# Shaping a nanobody against a CENP-V/GFA protein

A phenylalanine on a helix near the target's C-terminus sits among several aromatic side chains of the starting nanobody. The target is a CENP-V/GFA domain-containing protein from Pseudomonadota, possibly just one domain of it, and the site spans this helix, several strands and nearby loops.

Target sequence: MSTTNEYRGRCLCGAVSLTVKADNHDVGACHCNMCQTWGGGPLLALESVKEVKIDGEGEVTVFQSSDWAERGFCRQCGTHLFYRLRDGNHYAVPVGLVDRGEPWNFTAQIFIDEKPAFYDFANQTKNMTGQEVFEAFTGKA

Starting nanobody: QVQLQESGGGLVQAGGSLRLSCAVSGINFSFFDMYWYRQAPGKQRELVAIIKDDGGTKYADSAKGRFTISRDNTKNTVYLQMDNLKPEDTAVYYCNARVFFFGYWGQGTQVTVSS

The two are predicted to dock like this:
């Protein structure tokens, strides 16, 4: 079993293709209001993306969604391709973009305090509120 | 800024032991799961052990029974105790701190096991 895995995906219309390298098969969900607005539900994404190579980059629209982050999508068909930090090194790639029956592990949910009440995942996961996420990265309570 | 600093590597004879440490600053360590990976020359990086923020552990088959991961949240440090070392354990060992898609890597420490 390889500790670095390579996955391929393309947008619905085929104009953009991604090659994604990740160090494991872990998937997490983000329930924040922005993810809900962007995709109509929680963002289910790969957690350990090491590298993203994009073919057809000229067809990608990038929207700066906050001071720290951008969201990329295909300008032709609207397929959501990634959320990334503006530091250039942290990607969240929607798992559905690259999944073809891989043995994914659903391990974490963040912004659980912003999750709509009408759904729950049955999986056992590490859950964090938005405040806990903020505290993890600032080192402050 | 986030810093992960591995230490404790070196040269050891087969059958010997080493204890690796990874000191972490710039994040709230207690929220992070901590990972040890290793990479031998010409090989892909592989998972060795995980310790979750709640203390739960998992081990790769190659590490079970010989390696022990632990953490000290008061010192912001994760450890890998490696016993009964074999030449096959020769690699650069990396620590990794992870929450959701956020991941931070150390620079690695070399472990060399001589026969």
């Amino acid at each position: 079993m390889s500790t670095t895995n390579e996955y391929r995906g393309r947008c619905l219309c085929g104009a953009v293709s991604l090659t994604v390298k990740a160090d494991n098969h872990d998937v997490g969900a983000c329930h924040c209001n922005m993810c809900q607005t962007w995709g109509g539900g929680p963002l289910l994404a790969l957690e350990s993306v090491k590298e993203v190579k994009i073919d057809g980059e000229g067809e990608v629209t990038v929207f700066q969604s906050s001071d720290w982050a951008e969201r990329g999508f295909c300008r032709q068909c609207g397929t959501h391709l990634f959320y990334r930090l503006r530091d250039g090194n942290h990607y969240a790639v929607p798992v559905g973009l690259v999944d073809r029956g891989e043995p994914w592990n659903f391990t974490a949910q963040i912004f659980i305090d912003e999750k709509p009440a009408f759904y729950d995942f049955a999986n056992q996961t590490k859950n964090m509120t938005g405040q806990e996420v903020f505290e993890a990265f600032t080192g402050k309570a | 800024q986030v810093q992960l600093q591995e230490s404790g590597g070196g040269l050891v004879q087969a059958g010997g032991s080493l204890r690796l440490s990874c000191a972490v600053s710039g994040i709230n360590f207690s929220f992070f799961d901590m990972y040890w990976y290793r990479q031998a020359p010409g090989k892909q990086r592989e998972l060795v052990a995980i310790i979750k923020d709640d203390g739960g552990t998992k081990y790769a088959d190659s590490a079970k029974g010989r390696f022990t991961i632990s953490r000290d949240n008061t010192k912001n440090t994760v450890y890998l105790q490696m016993d009964n070392l074999k030449p096959e354990d020769t690699a650069v060992y990396y620590c990794n701190a992870r929450v959701f898609f956020f991941g931070y890597w150390g620079q690695g420490t070399q472990v060399t096991v001589s026969s």

All structures and effects described here come from computer prediction, not from experiment. Numbering runs sequentially along each chain rather than following an antibody scheme.

The phenylalanine is the target's F137, contacted at the start by the binder's F32, V99, F102 and Y104. Each variant is built on the best design so far, the current lead, and compared with it.

## F32→L and G103→D

What happens when the binder takes F32→L in CDR1 and G103→D in CDR3? The pair is predicted to weaken binding, and the starting design remains the current lead.

F32 rests against the target's A136 and F137, while G103 makes a backbone hydrogen bond to target H90. The variant has no reliable modelled pose, so its contacts cannot be read and neither change can be singled out.

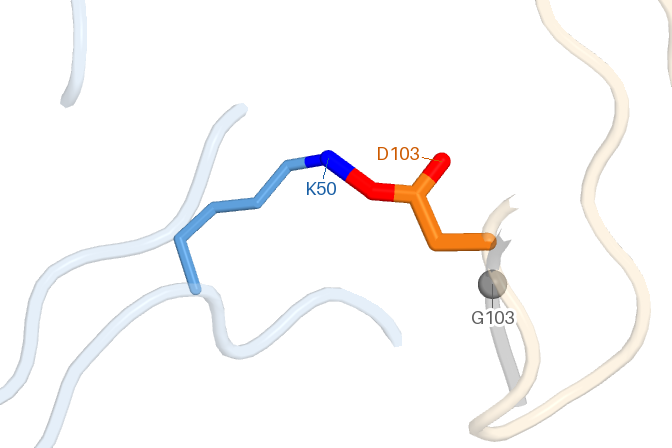
G103→D near target K50, with the old side chain in gray, the new one in orange and target residues in blue. Throughout, dashed lines are the polar contacts of just the one model drawn; the text counts only contacts that most of the models share.

## N28→I and D53→N

How does the binder fare with N28→I in CDR1 and D53→N in CDR2? Weaker binding is predicted, and both are dropped.

N28 lies against target A136, joined to it by a backbone hydrogen bond, and D53 forms a salt bridge with target K126. Neutral asparagine cannot preserve that charge pairing. However, the variant's placement is uncertain, and either change could be responsible.

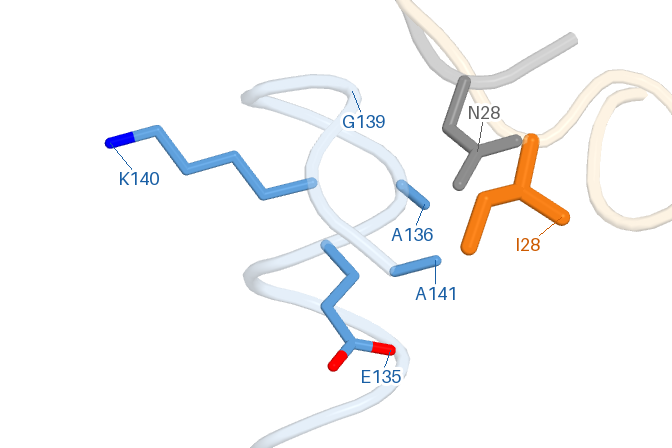
N28→I beside target E135, A136, G139, K140 and A141.

## S30→R

What does S30→R do in CDR1? It is predicted to strengthen binding greatly, and this variant becomes the current lead.

S30 has no consistent target contact, and arginine only grazes the target's E135. Elsewhere, binder Q44 and L47 reach target S2 and T3, while binder V99 leaves F137. Attraction to the acidic helix may help, but the contacts do not explain so large a gain.

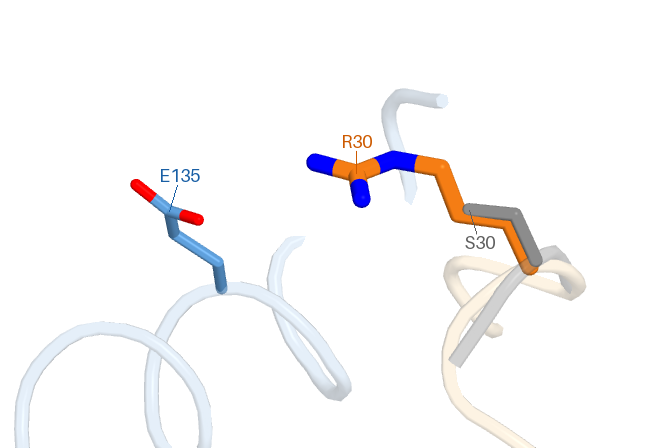
S30→R near target E135.

## Y104→R

What follows from Y104→R in CDR3? The change is predicted to weaken binding sharply and is discarded.

The tyrosine ring lies against target F137, whereas the arginine variant cannot be placed with confidence. A flexible, charged side chain is probably a poor substitute for a ring on this nonpolar surface.

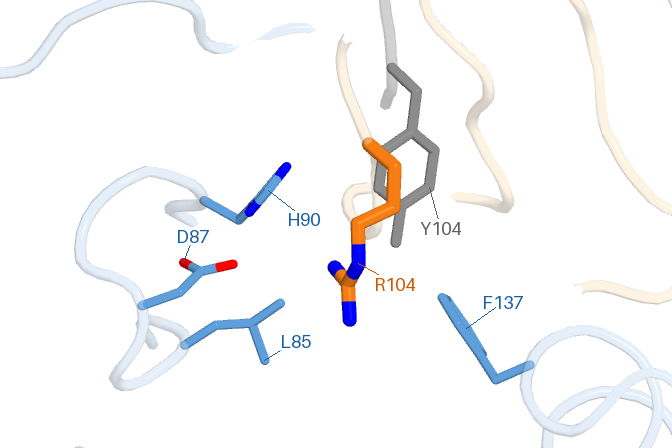
Y104→R with target L85, D87, H90 and F137.

## Y104→L

And Y104→L at the same position? This is also predicted to weaken binding, so tyrosine stays.

Leucine makes no steady target contact, and the binder's links to target S2 and T3 disappear. Hydrophobicity alone seems insufficient: both replacements suggest that reaching F137 takes the length and flat face of a ring.

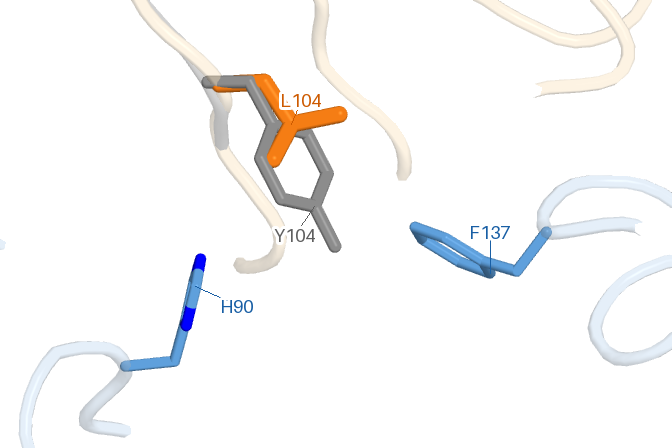
Y104→L beside target H90 and F137.

## F31→Y and F102→W

How do F31→Y in CDR1 and F102→W in CDR3 perform together? They are predicted to strengthen binding, and both enter the current lead.

Y31 keeps phenylalanine's packing on target M128, E132, E135 and A136 and its backbone hydrogen bond to K126, while adding a hydrogen bond to E135. At binder position 102, the larger ring trades target L85 for I110 and V133 and retains F137. The binder's hydrogen bonds to target S2 and T3 are lost. Either the new hydroxyl or the broader nonpolar contact could account for the gain.

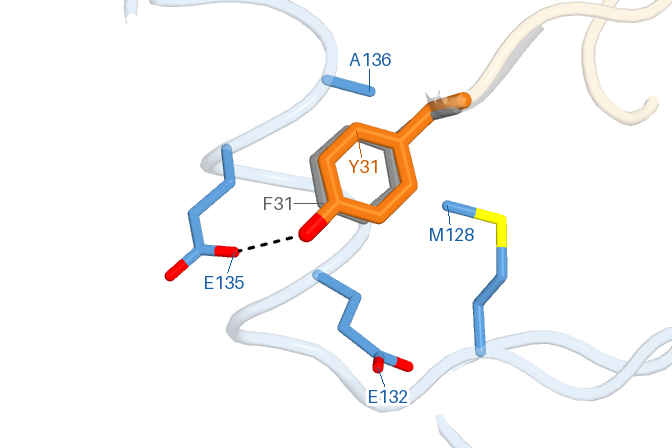
F31→Y among target M128, E132, E135 and A136.

## F101→L

What is the effect of F101→L in CDR3? Binding is predicted to weaken, and F101 is retained.

Phenylalanine spreads across target E47, Y83, L85, H90, Y91 and A92. Leucine holds only Y83, L85 and H90, though binder W102 now also touches L85. The smaller side chain probably leaves this largely strand-built surface underfilled.

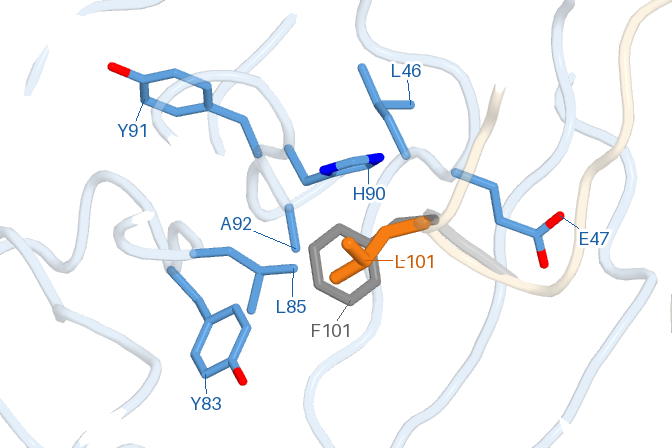
F101→L with target L46, E47, Y83, L85, H90, Y91 and A92.

## F32→W

How does F32→W in CDR1 compare? It is predicted to strengthen binding and is carried into the current lead.

Tryptophan preserves the packing on target A136 and F137 and adds a hydrogen bond to the A136 backbone. Its ring NH is a donor that phenylalanine lacks, plausibly suiting a carbonyl exposed near the helix end.

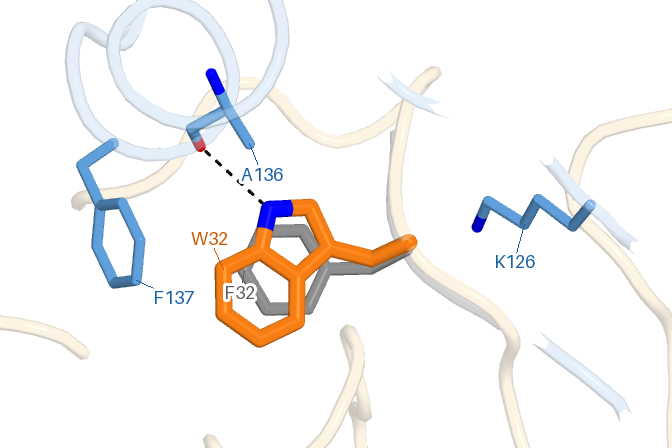
F32→W with target K126, A136 and F137.

## K58→E

What comes of the charge reversal K58→E in CDR2? Predicted binding is essentially unchanged, and the current lead stands.

Lysine touches target M1, while glutamate has no regular partner. This contact with the probably mobile N-terminus appears to contribute little.

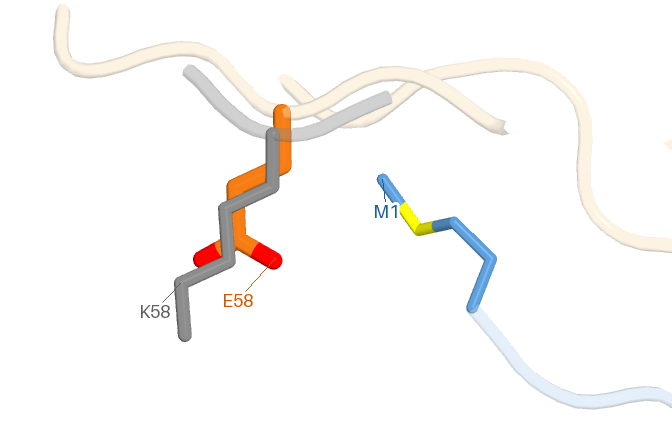
K58→E near target M1.

## Y31→L and F101→M

What if Y31→L in CDR1 accompanies F101→M in CDR3? Together they are predicted to weaken binding, so neither is kept.

L31 retains its backbone bond to target K126 and still touches E135 and A136, but loses M128, E132 and the hydrogen bond to E135. M101 covers most of phenylalanine's patch but misses target E47, as leucine does. Losing either ring may be costly, though their shares cannot be separated.

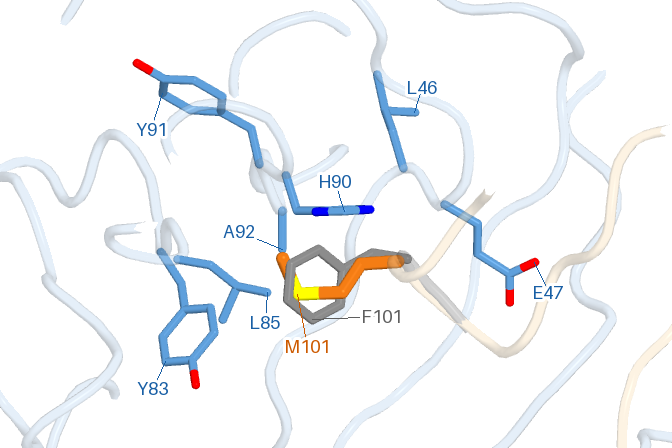
F101→M with target L46, E47, Y83, L85, H90, Y91 and A92.

## Y59→W

What difference does Y59→W make in CDR2? It leaves predicted binding about level and is not adopted.

Tyrosine only brushes target M1, and tryptophan finds no lasting contact. Extra ring area presumably offers little with so little target within reach.

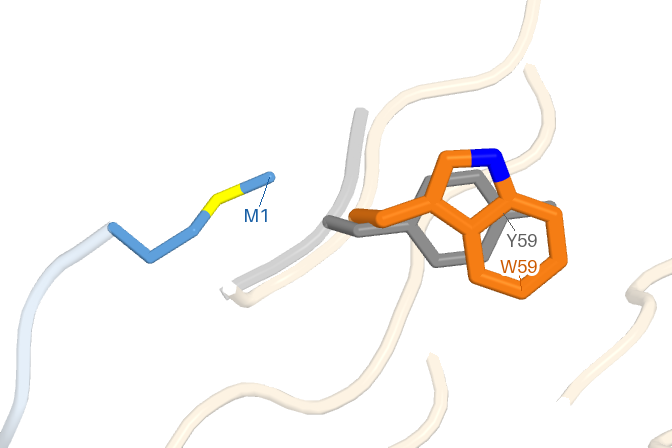
Y59→W near target M1.

## G103→S

How does the binder respond to G103→S in CDR3? The prediction shows no real shift in binding, and glycine stays.

The backbone hydrogen bond to target H90 survives. Other contacts reshuffle: binder N28 reaches target K140, and binder R98 swaps a hydrogen bond to the target's E47 backbone for a salt bridge with D23. Binder Y37 and E46 lose their contacts, so gains and losses may cancel.

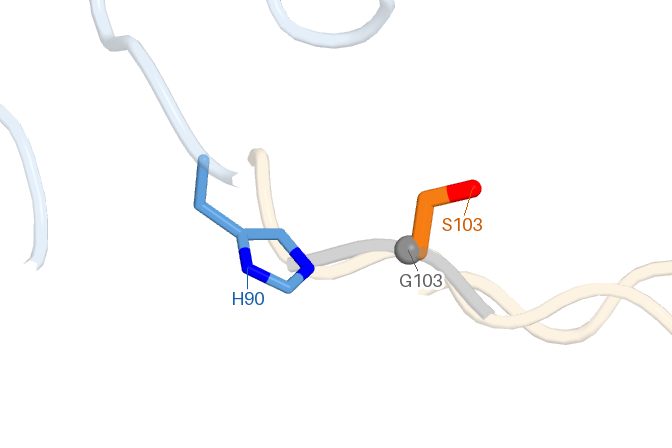
G103→S beside target H90.

## G56→S

What does G56→S bring to CDR2? Binding is expected to stay much the same, and the current lead is unchanged.

Neither residue engages the target steadily. Binder Y37 and E46 again slip away from target D23 and T3, suggesting that those framework contacts matter little.

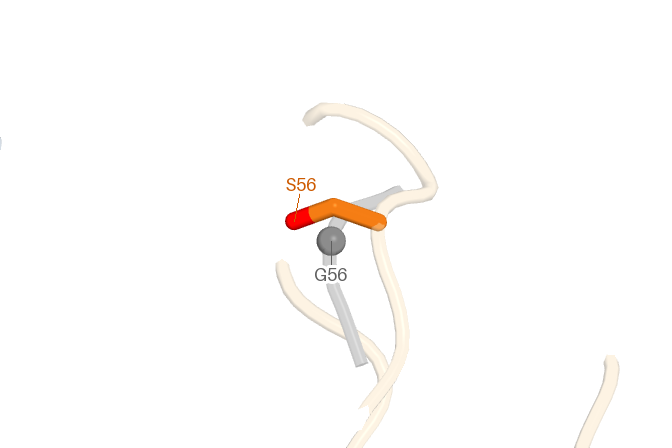
G56→S, with no target residue close enough to be drawn.

## G103→D

What does G103→D do on its own in CDR3? It is predicted to be roughly neutral for binding and is left out.

Aspartate keeps the backbone bond to target H90 and adds another hydrogen bond to it, while binder Y104 loses contact with H90. This tolerance casts suspicion on F32→L in the earlier pairing, although that variant has a different background.

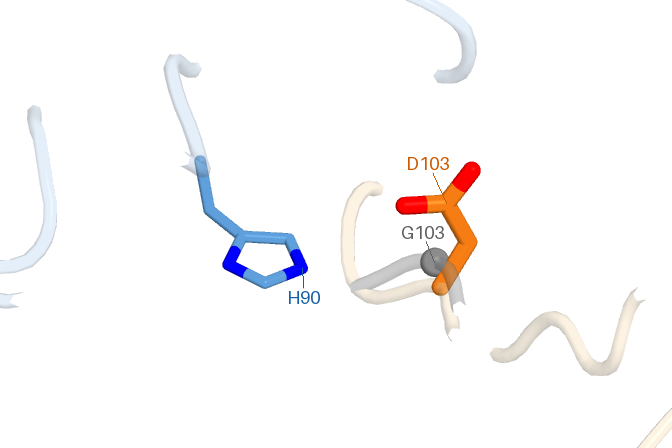
G103→D beside target H90.

## I50→F and F100→L

What results from I50→F in CDR2 with F100→L in CDR3? A large weakening of binding is predicted, and both are rejected.

F50 loses isoleucine's contact with target M1. L100 keeps target G28, E47 and I110 and gains A108, but gives up A29 and C30. Binder D53 also stops packing against target K126. Leucine may cover the strand less well than a flat ring, but a bulky F50 could also disturb the binder.

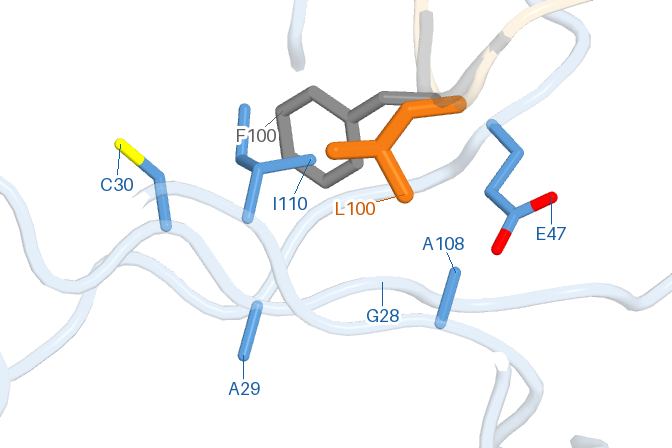
F100→L with target G28, A29, C30, E47, A108 and I110.

## What the target asks of a binder

The best design combines S30→R, F31→Y, F32→W and F102→W. It has a confidently modelled interface and is predicted to bind far more strongly than the start.

Final nanobody: QVQLQESGGGLVQAGGSLRLSCAVSGINFRYWDMYWYRQAPGKQRELVAIIKDDGGTKYADSAKGRFTISRDNTKNTVYLQMDNLKPEDTAVYYCNARVFFWGYWGQGTQVTVSS

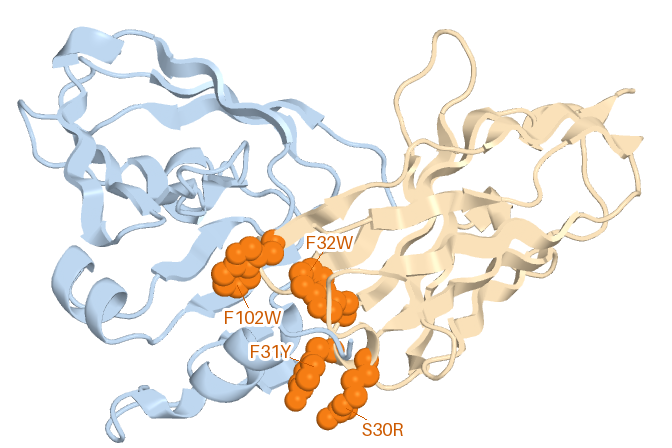
The final complex, with the target pale blue, the binder pale orange and side chains that differ from the start as orange spheres.

The predictions favor aromatic side chains on both the helix and the strands. In the binder's CDR1, they favor R30 and rings that also donate hydrogen bonds: Y31 toward target E135 and W32 toward the A136 backbone. In CDR3, F101 covers the target surface around Y83 and H90, and Y104 lies against F137. Binder F100 on target G28 to C30 and W102 on I110, V133 and F137 also look valuable, though their evidence, like that for Y31, comes from paired changes. The same caution applies to keeping binder N28 and the acidic D53 opposite target K126.

Binder positions 56, 58, 59 and 103 tolerate the changes tried without predicted gain. What the predictions chiefly discourage is replacing the interface rings with aliphatic side chains, or placing arginine at position 104.